# Side-chain replacements in a minibinder against a Paraperlucidibaca HPt domain-containing protein

The target is an HPt domain-containing protein from Paraperlucidibaca.

Target sequence: MSNEIDLENDEEWLALVAGFRTHFWQTRVPELLTAWAEARELPQASWPADLKRSIHGIAGSAGLIGYDSLGSEARKVDRMWDVSTLSSEELMQGIEHLVECIVKVAGEQD

Starting minibinder sequence: LSKRARELIEELIEEIDELLPGNPKILSLLKRVVEKIVRKIKDPEERRRAFEFAAPMFIIMVGKTEEEAEGLQEIFDKYKDEILAQN

Modelled complex:
Amino acid sequence: MSNEIDLENDEEWLALVAGFRTHFWQTRVPELLTAWAEARELPQASWPADLKRSIHGIAGSAGLIGYDSLGSEARKVDRMWDVSTLSSEELMQGIEHLVECIVKVAGEQD
Amino acid sequence: LSKRARELIEELIEEIDELLPGNPKILSLLKRVVEKIVRKIKDPEERRRAFEFAAPMFIIMVGKTEEEAEGLQEIFDKYKDEILAQN
């Protein structure tokens, strides 16, 4: 995306991206982790709607700030969720893998 | 930055603030980023890509519901082509 002249070194552009990265880690990620911690103890029919929205949000946002692998993993789960013939176990494994990737990336940021 | 470009960007910012007041810092940053896109990027395709990168980041940060995000997207879409056409 940011192949434009000077944007990648532009102070205001970098501030926008940094603000979005902070929002990703301080809001989007905790929302997903909380929603999954609650949902994983329940049958899929009882999962809250905000779990799917959280995964979809990660899928749409991670690549914008350079977390391409996380974005790709989240998109896989988002698509798995839309496939009506996929088993609950397969979807749960996809979500667990996504969460593991998020935690690993979080450890690298700190 | 031409007078028309400044007017269009101010209208964009005002409509966003009317829809979702309470985000003055990030809204001010958005304004400056959009001004810089128009002022510093001359290639139309590069301009469009930069705008289409910045707008979703803003929407995601401030739009807490799907309805709010859709409203913000409509505002950006309303102004996008005319803002990007400025010199």

All structures here are computed models, so every effect on binding drawn from them is a prediction, not a measurement.

## K40R

What happens when the binder's K40, a helix 2 residue with no lasting contact to the target, becomes arginine?

Predicted affinity decreases sharply, and the starting design remains the current lead. The variant cannot be placed on the target with any certainty, so there are no new contacts to interpret. The positive charge is preserved, and the contacts do not explain why so mild a replacement costs so much.

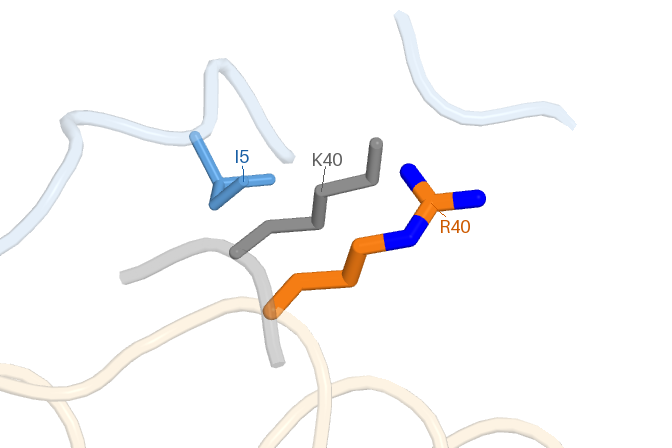
K40R is shown near target I5, with the old side chain in gray, the new one in orange and the target in blue. Throughout, dashed lines are the polar contacts of just the one model drawn; the description keeps to bonds found in a majority of the models.

## M61V

The binder's M61, in helix 3, rests against target G19, F20 and H23. How does valine fare in its place?

This replacement is predicted to diminish binding greatly and is set aside. No reliable bound arrangement emerges for the design. Valine is short and branches next to the backbone, so it plausibly cannot reach a surface that the long, flexible methionine covers.

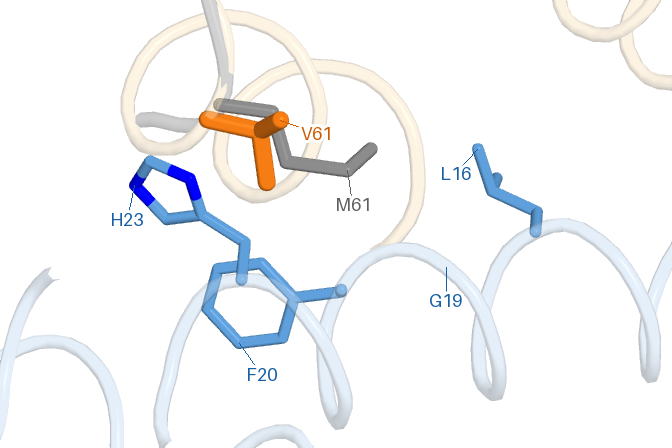
M61V is overlaid on the earlier design's pose, beside target L16, G19, F20 and H23.

## A5G, K40R and F53K

What comes of making A5G, K40R and F53K together? In the binder, neither A5 in helix 1 nor K40 in helix 2 keeps hold of the target, while F53 in helix 3 lies against target W13 and L64.

Predicted affinity increases, and all three replacements pass into the current lead. G5 makes no regular contact, R40 grazes target D10, and K53 stays against target W13 but leaves L64. The binder's M57 also meets W13 now, while its A50 no longer does.

The hydrocarbon stem of lysine can lie along an aromatic ring, which may let it stand in for phenylalanine. Still, no single replacement can be credited. K40R is very harmful alone, so its effect seems to depend on what accompanies it.

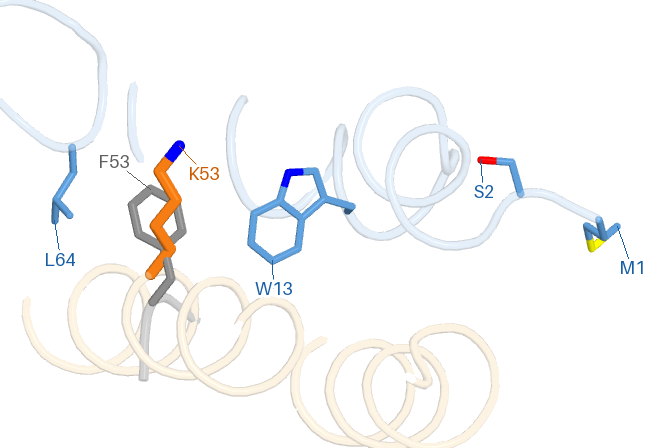
F53K appears with target M1, S2, W13 and L64.

## I26L

In helix 2, the binder's I26 only brushes target L16. Does it matter if its isomer leucine sits there?

It does: I26L is predicted to boost binding and joins the current lead. L26 settles against target G19, F20 and H23. Elsewhere, binder F58 reaches target F20, and binder K53 forms a salt bridge with target E8. Binder K36 trades its salt bridge to target E12 for packing, while binder L29 and M57 lose touch with target E12 and L16, respectively.

Leucine branches one carbon farther from the backbone than isoleucine. That shape probably suits the hollow left by target G19, which has no side chain.

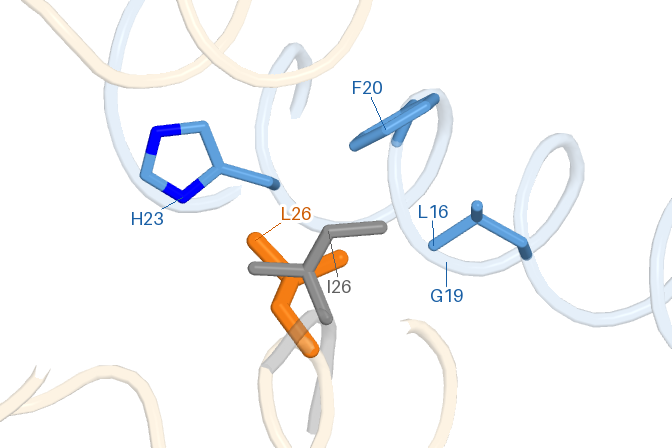
I26L is shown with target L16, G19, F20 and H23, the earlier binder overlaid on the new pose.

## L29R

The binder's L29, in helix 2, leans on target A15 and L16. What does arginine do here?

Predicted affinity is about the same, so the current lead keeps leucine. R29 preserves those contacts, extends to target G19 and donates a hydrogen bond to the backbone of A15. Binder L30 also meets target L16. The new hydrogen bond may merely repay the cost of taking water away from a charged group.

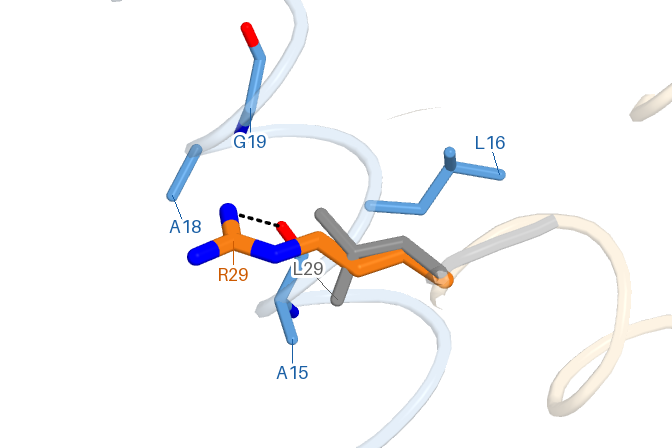
L29R is drawn alongside target A15, L16, A18 and G19.

## M61E

In the current lead, M61 touches target F20, S61 and I65, and its backbone hydrogen-bonds to target R28. What if it becomes glutamate?

A large decrease in predicted affinity follows, and methionine stays. E61 lies against target F20, H23, F24 and S61, hydrogen-bonds to H23, S61 and the F24 backbone, and retains the R28 bond. Binder L30 and I60 gain contact with target L16 and G60, respectively, and binder K36 regains its salt bridge with target E12.

The likely trouble is a negative charge buried among aromatic rings, where hydrogen bonds cannot make up for lost water. Together with M61V, this suggests that the position needs both reach and nonpolar character.

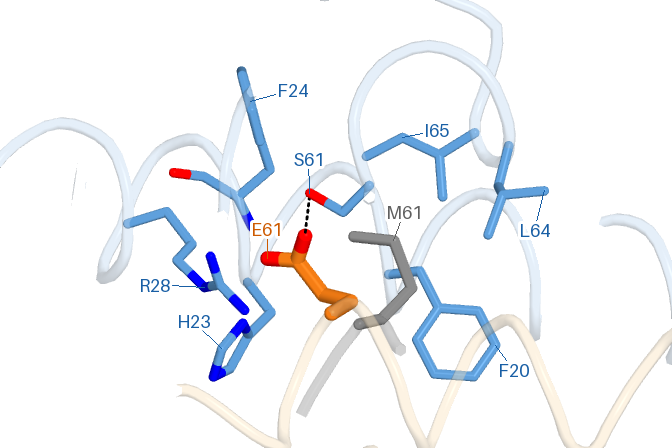
M61E is seen among target F20, H23, F24, R28, S61, L64 and I65.

## P56H

How does the design respond to histidine in place of P56, a binder helix 3 residue with no persistent target contact?

Predicted affinity increases, and H56 is carried forward in the current lead. Histidine has no persistent contact either, so the interface offers no explanation. Proline lacks the backbone NH used in helical hydrogen bonding, and removing it may steady the helix that presents the binder's M57, I60 and M61.

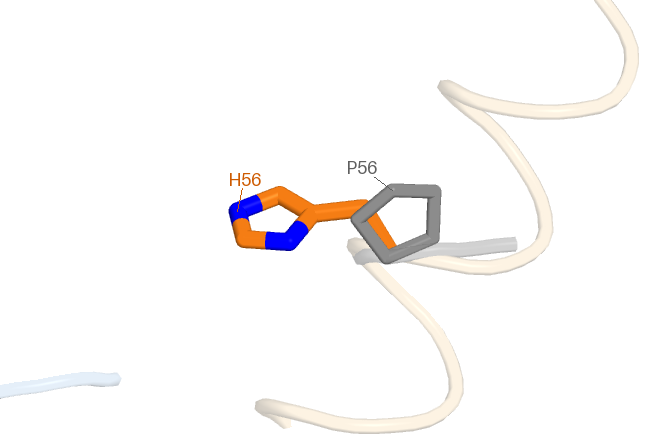
P56H is shown with no target residue near enough to draw.

## L29R, D43N and M57H

What is the joint effect of L29R, D43N and M57H? Binder L29 sits on target A15 and L16, binder D43 in a loop has a backbone hydrogen bond to target E4, and binder M57 in helix 3 contacts target W13, F20 and L64.

Predicted binding hardly moves, and none of the three is kept. R29 holds its neighbors and bonds to the target's A15 backbone, while N43 only skims target E4. H57 keeps the partners of methionine, and binder M61 adds target L64. A gain and a loss could be cancelling, or each replacement could be close to neutral.

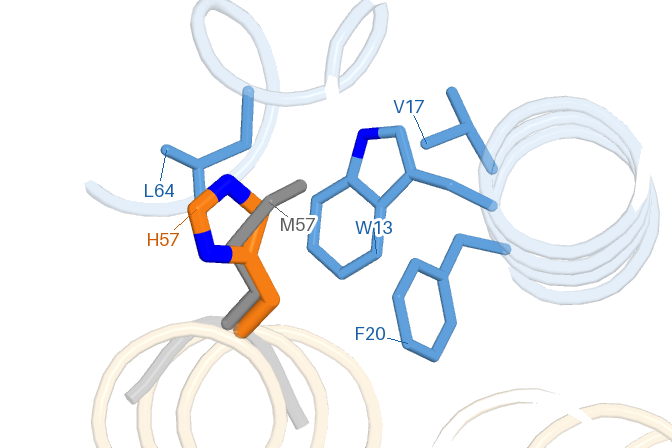
M57H is pictured with target W13, V17, F20 and L64.

## L29R with H56 in place

With H56 now in the binder, what does L29R do alone, at a position where leucine still touches target A15 and L16?

Again, predicted affinity is essentially unchanged, and L29 remains. Arginine keeps that packing and adds the hydrogen bond to the target's A15 backbone. Its stem probably does the work of leucine, with little net contribution from the charged tip.

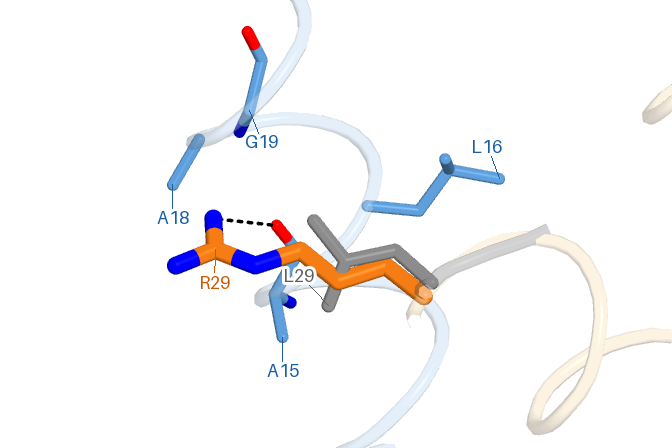
Target A15, L16, A18 and G19 are shown around L29R.

## M57H

And what of M57H alone, where the binder's methionine lies among target W13, F20 and L64?

The design is level with the current lead in predicted affinity and is not adopted. H57 contacts the same residues, and binder M61 picks up target L64. A flat imidazole ring can pack against aromatic neighbors, which may compensate for its greater polarity.

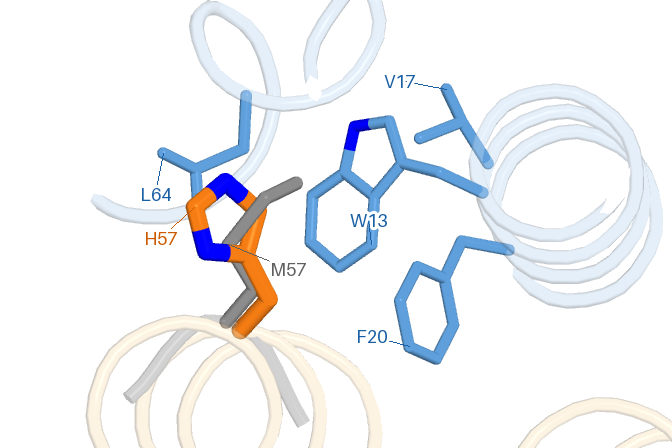
This view shows M57H beside target W13, V17, F20 and L64.

## D17N

The binder's D17 is in helix 1 and has no regular partner on the target. What follows from changing it to asparagine?

There is no appreciable change in predicted binding, so D17 stays. N17 also lacks a regular partner, and the charge removed is probably too far from the interface to matter.

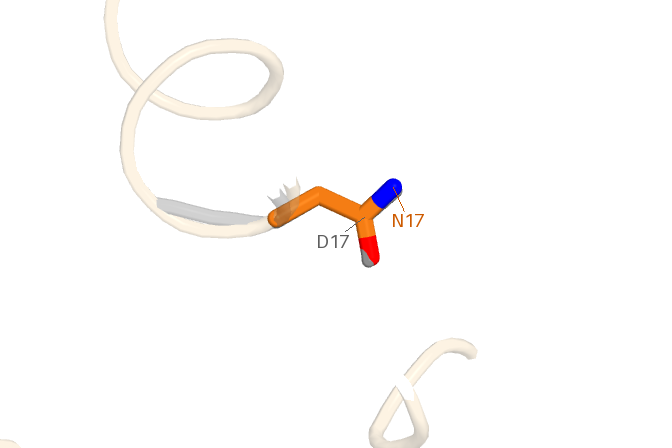
D17N appears without target residues, as none lies close enough.

## L29R, E46A and M57H

How do L29R and M57H fare alongside E46A? The binder's E46, in helix 3, lies near the like-charged target E4. Its L29 contacts target A15 and L16, and its M57 contacts target W13, F20 and L64.

Predicted affinity holds roughly steady, and the current lead is unchanged. A46 has no lasting target contact. R29 and H57 keep the existing packing, R29 bonds to the target's A15 backbone, and binder M61 adds target L64. Since L29R and M57H are each neutral alone, the repulsion removed by E46A appears minor, perhaps because water screens it.

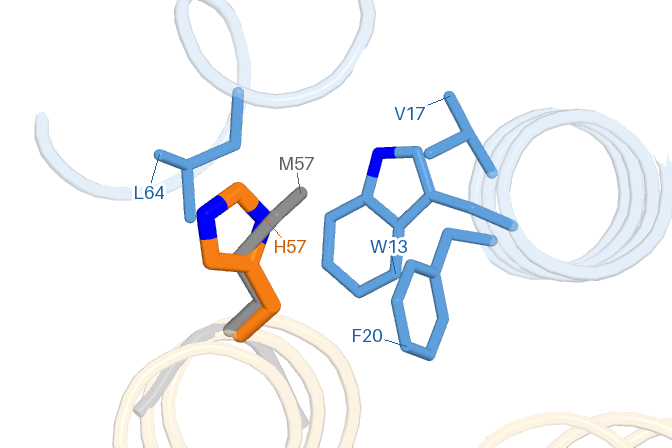
The M57H replacement is displayed with target W13, V17, F20 and L64.

## L26F

The binder's L26 fits against target G19, F20 and H23. What happens with phenylalanine there?

L26F is predicted to diminish binding severely, and leucine is retained. F26 touches the same residues plus target L16. Binder V33 loses target L16, and binder F58 loses target F20, which binder V62 now meets. Binder K36 switches from packing to a salt bridge with target E12.

The rigid ring may be too bulky, prying neighboring side chains off the target. Isoleucine also trails leucine, so shape seems to count for more here than hydrophobicity alone.

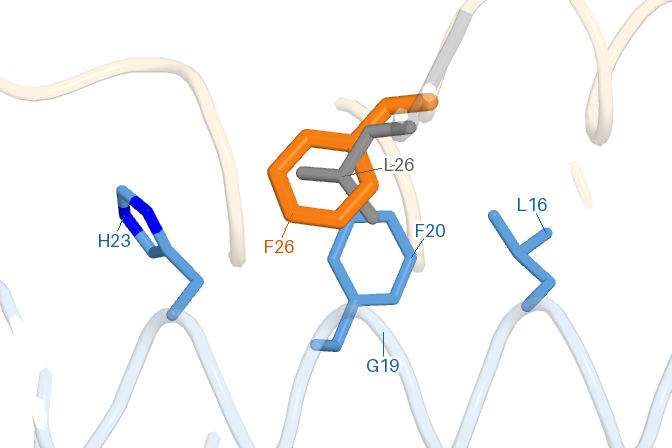
L26F is shown next to target L16, G19, F20 and H23.

## F58Y

What does tyrosine do in place of the binder's F58, which meets target F20 from helix 3?

Predicted affinity stays much as it is, and the current lead keeps F58. Y58 still rests on target F20. The ring presumably supplies the useful contact, with the added hydroxyl simply tolerated.

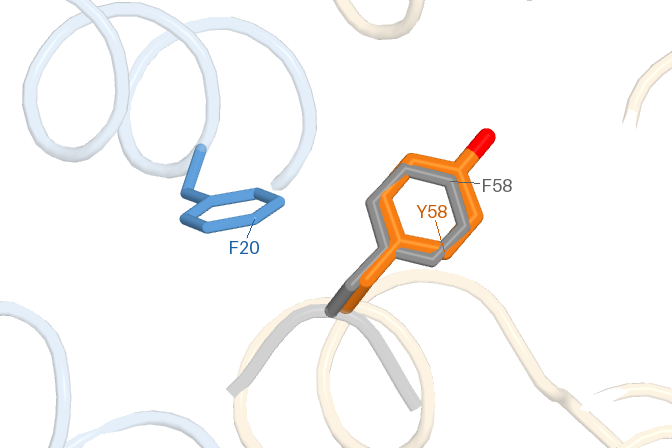
F58Y is drawn with target F20.

## K36R, K53S and G63N

What results from combining K36R, K53S and G63N? Binder K36, in helix 2, touches target I5, D10 and E12 and forms a salt bridge with D10. Binder K53 lies on target W13 and pairs with E8, while binder G63, in a loop, has a backbone hydrogen bond to target R28.

Predicted affinity decreases steeply, and all three are dropped. R36 keeps target E12 and the D10 salt bridge but loses I5. S53 scarcely reaches target W13 and has no bridge to E8, whereas N63 preserves the bond to target R28.

Shortening residue 53 is a plausible cause, since it removes both packing and charge pairing. No design isolates it, however, and the other replacements may contribute.

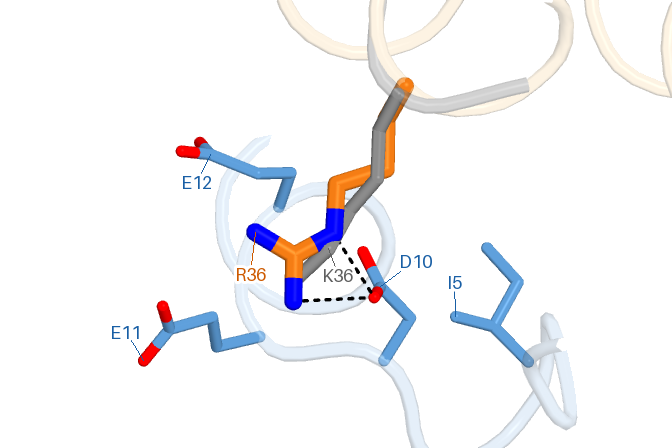
K36R appears beside target I5, D10, E11 and E12.

## R32K

The binder's R32, in helix 2, lies against target E12. How does lysine compare?

The two are about equal in predicted affinity, so R32 stays. K32 maintains the contact with target E12, suggesting that either long, positive side chain serves beside this acidic residue.

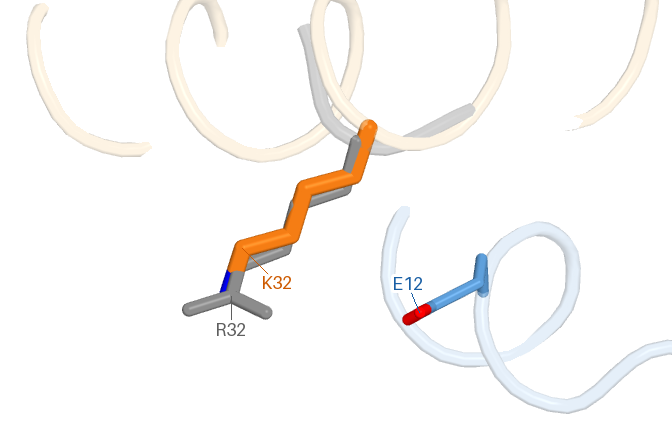
R32K is shown with target E12.

## The resulting design

The best design overall carries A5G, I26L, K40R, F53K and P56H. Its predicted affinity is far higher than that of the start, and its interface is modeled with confidence.

Final sequence: LSKRGRELIEELIEEIDELLPGNPKLLSLLKRVVEKIVRRIKDPEERRRAFEKAAHMFIIMVGKTEEEAEGLQEIFDKYKDEILAQN

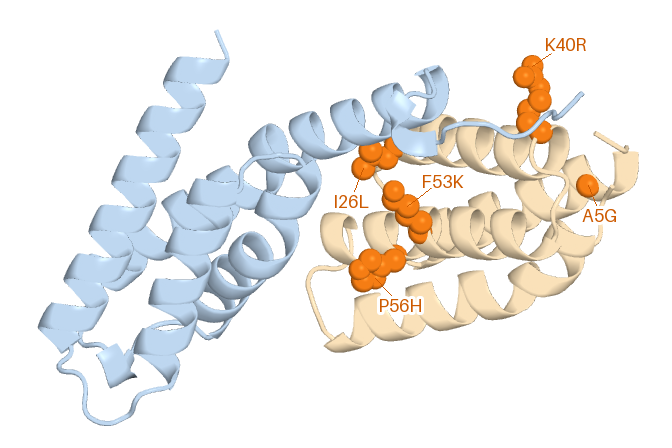
The whole final complex shows the target in pale blue and the binder in pale orange, with side chains that differ from the start as orange spheres.

## What does this target want from a binder?

The predictions favor well-fitted, mostly nonpolar side chains on binder helices 2 and 3, covering target W13, L16, G19, F20 and L64. Binder position 26 prefers leucine over isoleucine or phenylalanine. Position 61 prefers the long, uncharged methionine, which finally lies against target F20, F24, S61 and I65. The binder's L29, L30, V33, M57, F58 and I60 complete this surface, with arginine tolerated at 29, histidine at 57 and tyrosine at 58. Histidine is favored over proline at 56, possibly for the sake of the helix.

Around this patch, the favored design pairs long, positive side chains with the target's acids: binder K36 with D10, K53 with E8 and K64 with E31. K53 also covers target W13, and the binder backbone at 60, 61 and 63 hydrogen-bonds to target R28.

The predictions argue against valine or glutamate at binder position 61, a bulky ring at 26, K40R alone in the starting design, and the combination of K36R, K53S and G63N. They also give little reason to pursue hydrogen bonds for their own sake, since those added at 29 and 61 bring no gain in predicted binding.